Tuning a minibinder against a LysM domain protein

The target is a LysM peptidoglycan-binding domain-containing protein from Oscillospiraceae, possibly just one domain of it: MVTYPEKLTSGYYRVRKAWKDSKSQVGAYRVLANAKAAADKNPGTHVFTNDGVAIYPVDDATDSGTADYRIHTVVKGDTLWDIAALYLGKGSRYPEIKTLNGLKSNVIYSGWKLKIPN

The starting design is a helical minibinder of 91 residues: SMKKLRKEFRKMKKKFKKFKSMSKKEKKEAIEKLVNFIMKAKGEMAKFEEKVLDEEFADDVTKKDKKEIKKNEKFVKKLNKFIKKIKKILN

Co-folded model of the target and the binder:
Amino acid sequence: MVTYPEKLTSGYYRVRKAWKDSKSQVGAYRVLANAKAAADKNPGTHVFTNDGVAIYPVDDATDSGTADYRIHTVVKGDTLWDIAALYLGKGSRYPEIKTLNGLKSNVIYSGWKLKIPN
Amino acid sequence: SMKKLRKEFRKMKKKFKKFKSMSKKEKKEAIEKLVNFIMKAKGEMAKFEEKVLDEEFADDVTKKDKKEIKKNEKFVKKLNKFIKKIKKILN
Repeated sequence: MVTYPEKLTSGYYRVRKAWKDSKSQVGAYRVLANAKAAADKNPGTHVFTNDGVAIYPVDDATDSGTADYRIHTVVKGDTLWDIAALYLGKGSRYPEIKTLNGLKSNVIYSGWKLKIPN
Repeated sequence: SMKKLRKEFRKMKKKFKKFKSMSKKEKKEAIEKLVNFIMKAKGEMAKFEEKVLDEEFADDVTKKDKKEIKKNEKFVKKLNKFIKKIKKILN
């Protein structure tokens, strides 16, 4: 059973209808209990981890709240262009990777774990 | 054009001669500019190759176009090698 911190020191628990639907976000909370309460008040919403994993309600693990990305660990020599070409079919799609990971810069370093949209 | 980008890279290389003596902030800014330049160069190469290699012109690709593609590939190899060298100096 995976457990989640009651209070985050970085990042947020986000409450949305779907991870890709940022416009449906009703709130972002560092305290898990507050995020759950918000989801209870807003039918059809889910609590997402900072990485986009739906964790509440727990019975919706296979529902629209599941993460829509995979993880790529950056290796020496990677650029966002090359990663986008490999996973997304076109290097020009690298801005999608930047948006999903909140990157402000094109610089990436080996060892980083990047979310790649499916 | 890729000709302009190759000229720009030569200027950037000169600025990187002093990379080791740069402050931490200057090194971060310099790396960011270099990565942005590499991304731009890869994008321009992809645009040129798509234009030249689309199905309608497959048999019409000239010797000049083939040489330019090869030259662009060599240029990207130089860029990748250079950024790896600079990042290695950083750490």

The target site comprises a loop from Lys76 to Thr79, the helical residues Leu80, Trp81, Asp82 and Tyr94, and a loop from Ser105 to Tyr109. All structures and binding effects described here are computed, and none is measured. Each round mutates the template, meaning the best design so far, and its mutations carry forward only if the variant improves on it.

Round 1. What does K87Q, in the binder's third helix, do?

Prediction: The modelled interface improves greatly, and this variant becomes the template. The starting design has no reliable placement on the target, whereas Gln87 rests against target Lys76 and hydrogen-bonds to the backbone of Gly77. A neutral amide probably supplies that bond while sparing the binder a repulsion between lysines.

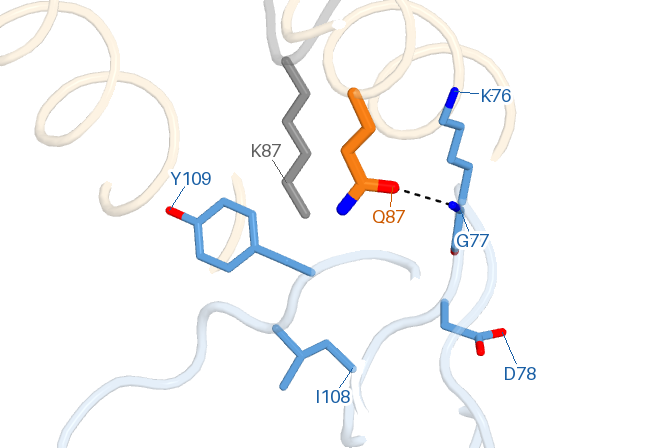
K87Q, with the old side chain in gray, the new one in orange, and target Lys76, Gly77, Asp78, Ile108 and Tyr109 in blue. These views use one predicted model apiece and draw its polar contacts as dashes; only those that persist from model to model count as bonds in the text.

Round 2. How does N91L, at the binder's tail, fare?

Prediction: Binding is expected to stay about the same, so the template stands. Asn91 only grazes target Lys76, and leucine finds no lasting partner.

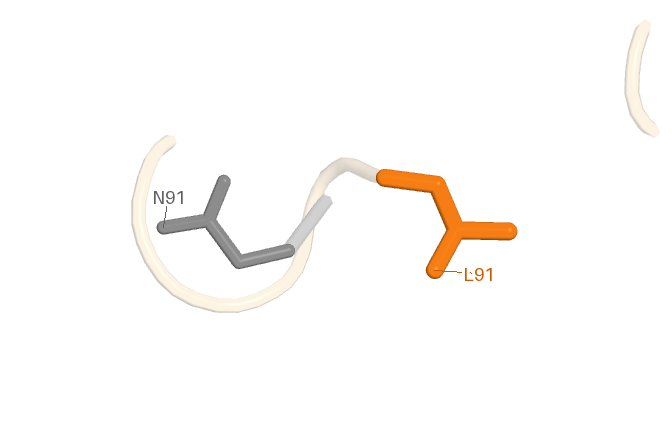
N91L, with the old binder laid onto the new pose and no target residue near enough to draw.

Round 3. What follows from E32P, M39F and A46V in the second helix?

Prediction: The set is predicted to be very damaging, leaving no credible pose. In the template, Glu32 lies against target Val107, Met39 against Leu80, Trp81 and Tyr94, and Ala46 just reaches Trp81. Proline may distort the helix, or rigid phenylalanine may fit poorly, but their effects cannot be separated here.

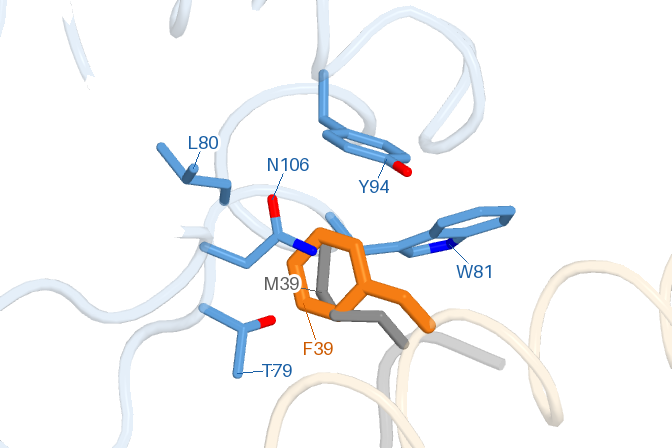
M39F among target Thr79, Leu80, Trp81, Tyr94 and Asn106.

Round 4. What about L90I, at the end of the third helix?

Prediction: It is expected to hurt badly. Leu90 brushes target Tyr109, and with isoleucine the binder has no dependable placement. Isoleucine suits helices less well, but so faint a contact does not explain the size of the loss.

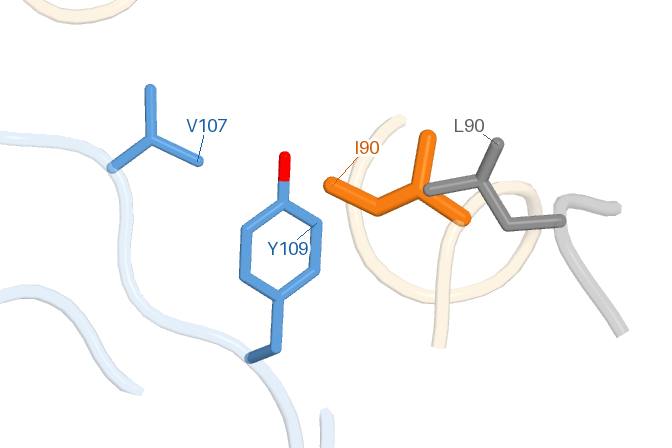
L90I beside target Val107 and Tyr109.

Round 5. How do E32R, A46L and Q87K act together?

Prediction: They are predicted to weaken binding sharply, and no convincing pose remains. Restoring Lys87 removes the glutamine that bonds to target Gly77, a likely cause given round 1, though the mutations facing target Val107 and Trp81 may contribute.

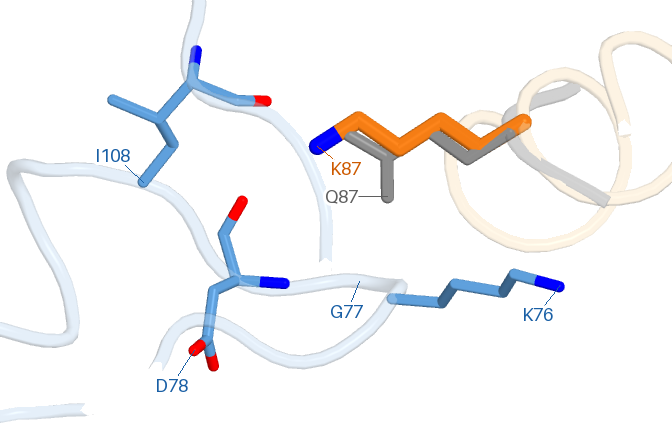
Q87K laid onto the earlier pose, near target Lys76, Gly77, Asp78 and Ile108.

Round 6. What happens with A46D, F57N and K84I?

Prediction: The predicted effect is positive, and all three enter the template. Asp46 hydrogen-bonds to target Trp81, which alanine scarcely reached. Lys84 lay against target Lys76 and Gly77, while Ile84 meets only Gly77, perhaps easing charge repulsion. Binder loop position 57 stays clear of the target. The pose shifts, bringing binder Lys42 against target Asp82, and no single mutation can take the credit.

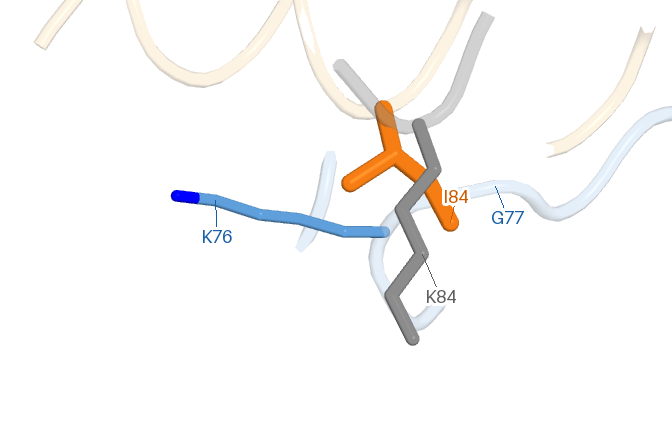
K84I beside target Lys76 and Gly77.

Round 7. What does shortening a second-helix acid with E50D do?

Prediction: It is predicted to be tolerated, without gain, and is not kept. The pose moves, but neither side chain holds a contact with the target.

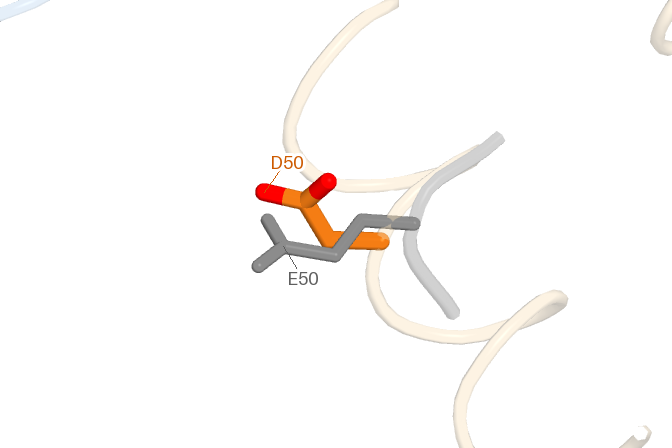
E50D, with no target residue close enough to show.

Round 8. How does the third helix take I83T?

Prediction: The modelled interface deteriorates. Ile83 lightly touches target Gly77, and threonine loses that touch as the pose shifts. A larger nonpolar side chain may help seat this helix.

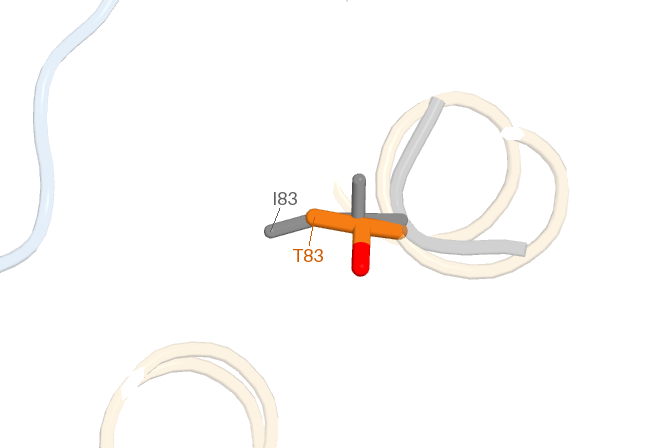
I83T, with the old binder overlaid on the new pose and no target residue in drawing range.

Round 9. What if E32Q and V35F accompany I83T?

Prediction: The combination is expected to hurt. Position 32 still meets target Val107, and position 35 still meets Asn106 and Val107. In a shifted pose, binder Thr83, Ile38 and Leu90 settle against target Gly77, Thr79 and Tyr109, respectively. These added contacts do not explain the loss, and they show that more contact need not mean a better design.

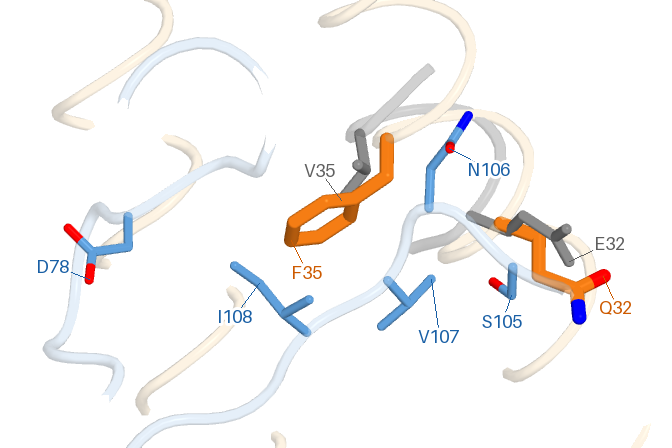
V35F and E32Q near target Asp78 and Ser105 to Ile108.

Round 10. What comes of M39W, in the second helix?

Prediction: The predicted effect is strongly negative, with no trustworthy pose. Met39 nestles among target Leu80, Trp81, Tyr94 and Asn106. Together with the phenylalanine variant in round 3, this suggests a pocket suited to a slim, flexible side chain rather than a ring.

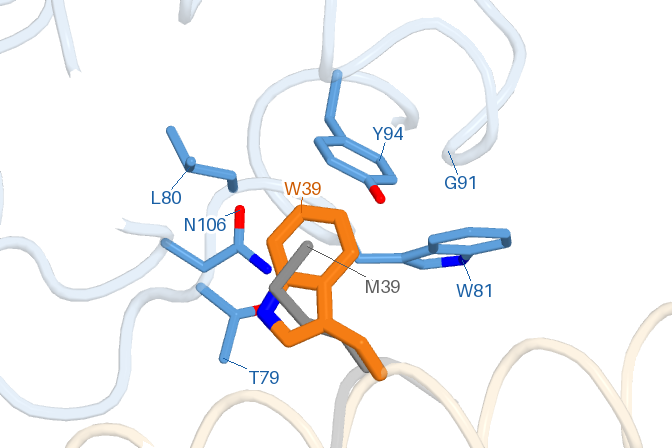
M39W laid onto the earlier pose, among target Leu80, Trp81, Tyr94 and Asn106.

Round 11. Where do K42E, G43S and N91L lead?

Prediction: They are predicted to weaken binding severely, and the binder loses its defined placement. Lys42 lies along target Trp81 and forms a salt bridge with Asp82, which glutamate would probably repel. Serine may also crowd target Trp81, which Gly43 skims. N91L alone made little difference earlier.

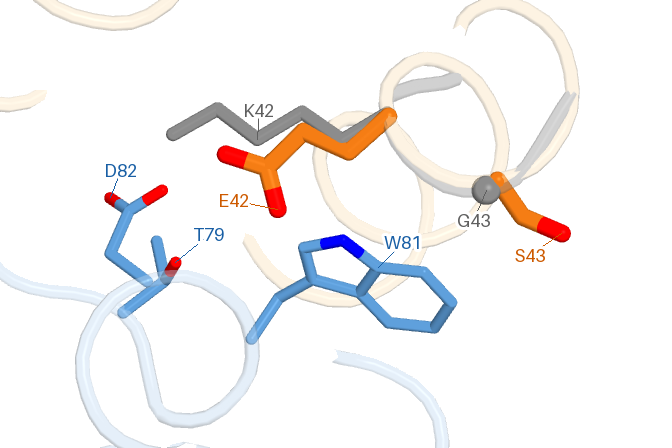
K42E and G43S laid onto the earlier pose, by target Thr79, Trp81 and Asp82.

Round 12. What is the effect of D46S?

Prediction: The predicted effect is neutral, so Asp46 stays. Serine trades the hydrogen bond to target Trp81 for simple packing, and a shift brings binder Leu53 onto target Arg30, which may compensate.

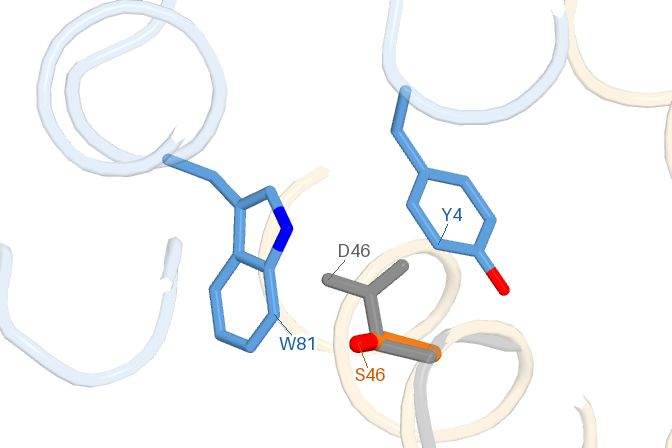
D46S with target Tyr4 and Trp81, the old binder laid onto the new pose.

Round 13. How does the charge reversal E73K, in the third helix, turn out?

Prediction: It is predicted to be advantageous and joins the template. Glu73 has no regular target partner, while lysine just reaches target Ser10 in an altered pose. That slender contact hardly explains the gain.

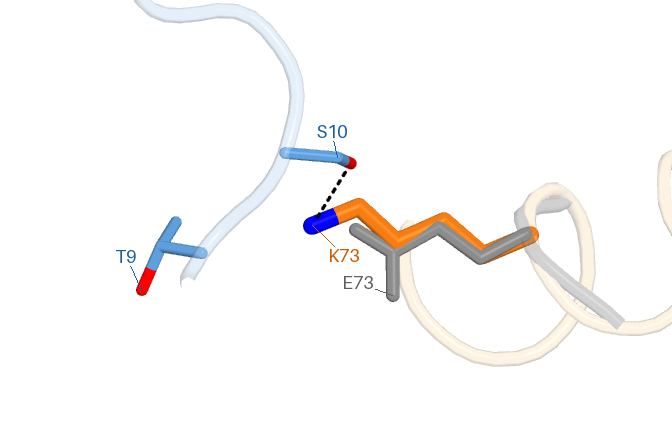
E73K with target Thr9 and Ser10, the old binder laid onto the new pose.

Round 14. What does an aromatic ring bring in D46F?

Prediction: The modelled interface deteriorates markedly. Phenylalanine still touches target Trp81 but gives up the hydrogen bond. As the pose shifts, binder Gln87 gains contact with target Thr79 and a hydrogen bond to Asp82, while binder Lys42 stops packing against that aspartate. Since serine is tolerated here, bulk seems a likelier problem than the missing bond.

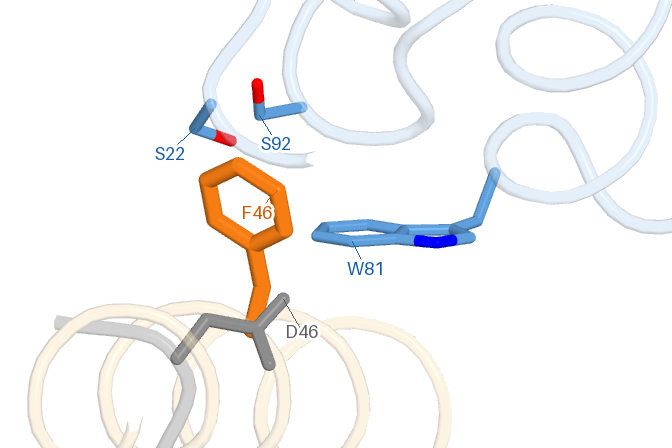
D46F with target Ser22, Trp81 and Ser92, the old binder laid onto the new pose.

Round 15. What results from I31V, I84Q and N91E?

Prediction: The trio is predicted to weaken binding. Val31 keeps isoleucine's contact with target Val107, Gln84 retains target Gly77 but loses Lys76, and the previously free position 91 forms a salt bridge with that lysine. Reduced nonpolar packing may outweigh a charge pair on a mobile tail.

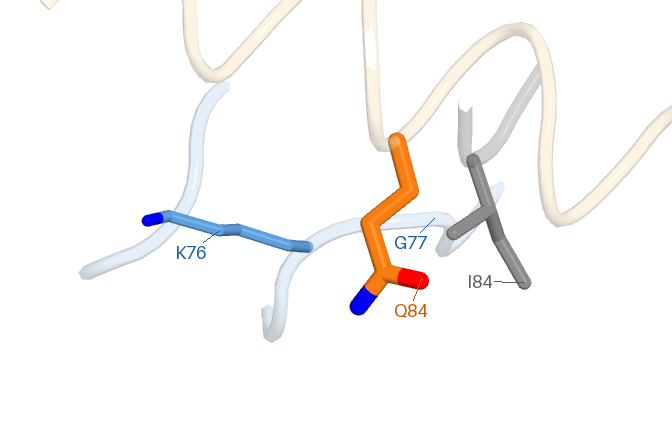
I84Q beside target Lys76 and Gly77.

Round 16. What does E32P do alone?

Prediction: It is predicted to be highly damaging. Proline still meets target Val107, and the shifted pose adds contacts from binder Gln87 to target Thr79 and Asp82, and from binder Asn91 to target Lys76. The cost probably lies in the helix, since proline lacks a backbone hydrogen to donate.

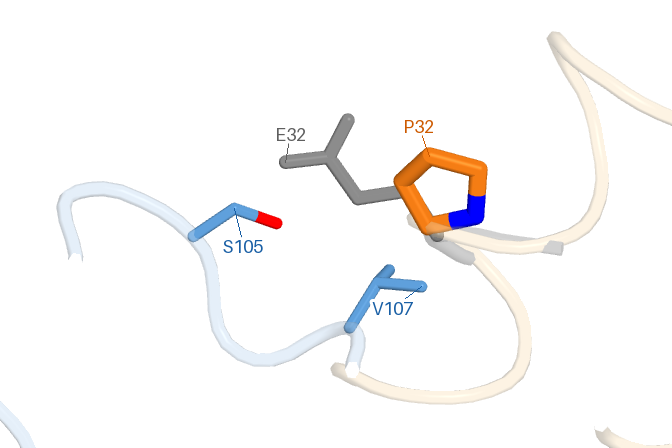
E32P beside target Ser105 and Val107.

Round 17. How do I31L, I69M and K88D fare?

Prediction: They are predicted to strengthen binding, and the template takes all three. In an adjusted pose, Leu31 reaches target Tyr109 as well as Val107. Asp88 packs against target Lys76 and forms a salt bridge with it, where Lys88 made only glancing contact. Binder position 69 remains off the interface. Both the wider packing and the charge match are plausible causes, though neither is isolated.

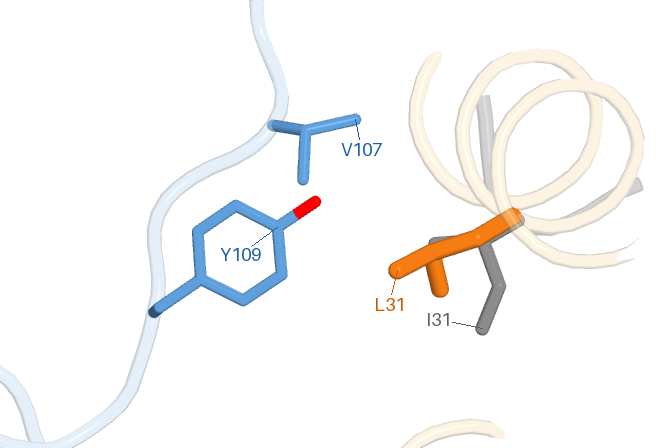
I31L against target Val107 and Tyr109.

Round 18. What do G43K, L53N and Q87N change?

Prediction: The predicted effect is negative. The pose shifts, Lys43 leans on target Trp81 more than glycine did, and binder position 53 has no stable partner either way. Asn87 merely grazes target Lys76 and Gly77, so the shorter amide may lack the reach for glutamine's backbone hydrogen bond.

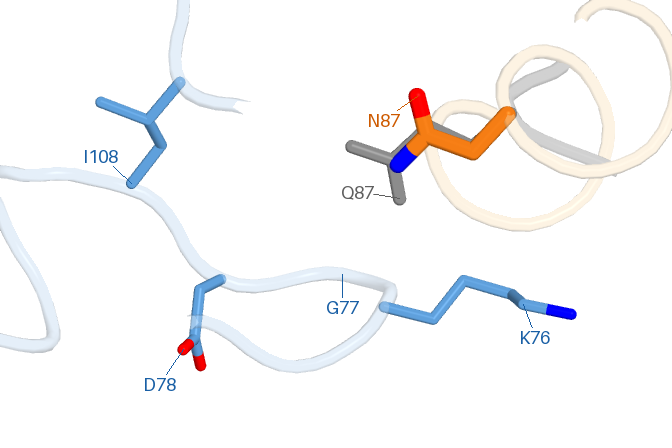
Q87N near target Lys76, Gly77, Asp78 and Ile108.

Round 19. What happens with V35Y, L53Y and K73H?

Prediction: These mutations are expected to hurt. Tyr35 keeps valine's contacts with target Asn106 and Val107 and adds a hydrogen bond to the Ile108 backbone. Binder positions 53 and 73 have no persistent target contact in either design. The contacts leave the loss unexplained, although both variants with a ring at position 35 fall behind.

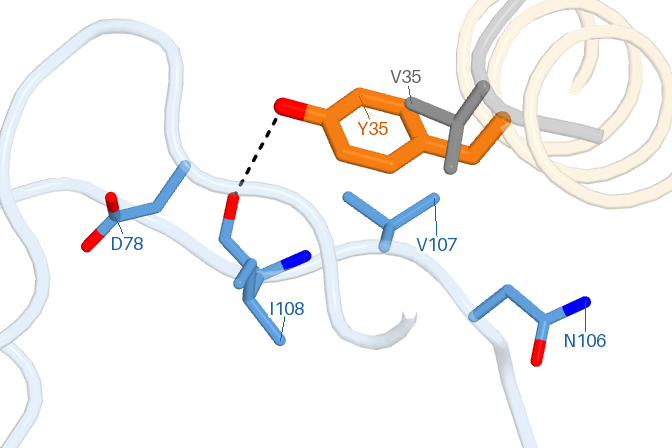
V35Y near target Asp78, Asn106, Val107 and Ile108.

The best design is the template from round 17, predicted to bind far better than the start, with a confidently modelled interface. It carries I31L, A46D, F57N, I69M, E73K, K84I, K87Q and K88D: SMKKLRKEFRKMKKKFKKFKSMSKKEKKEALEKLVNFIMKAKGEMDKFEEKVLDEENADDVTKKDKKEMKKNKKFVKKLNKFIIKIQDILN

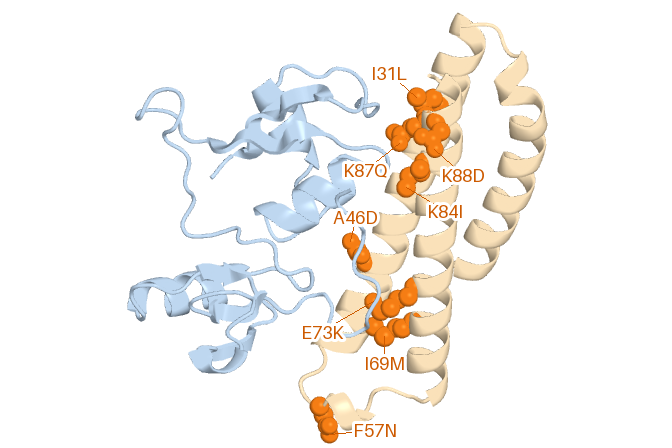
The final complex, with the target in pale blue, the binder in pale orange and side chains that differ from the start as orange spheres.

The predictions favor a binder that meets this target with two helices. On the second helix, they favor flexible Met39 among target Thr79, Leu80, Trp81, Tyr94 and Asn106, positive Lys42 opposite target Asp82, and a small polar residue at position 46 beside target Trp81. Aliphatic Leu31 and Val35, along with Glu32, cover the target loop around Val107, while binder Asn36 hydrogen-bonds to target Asn106.

On the third helix, the clearest preference is for Gln87, which bonds to the backbone of target Gly77. Nonpolar Ile83 and Ile84 and acidic Asp88 complete the contact with target Lys76 and Gly77, though the last two are tested only alongside other mutations. Binder Lys73 is also favored, for unclear reasons. The predictions argue against proline at binder position 32, bulky rings at 39 and 46, threonine at 83 and isoleucine at 90, and, less directly, against rings at 35, an acid at 42 and lysines facing target Lys76.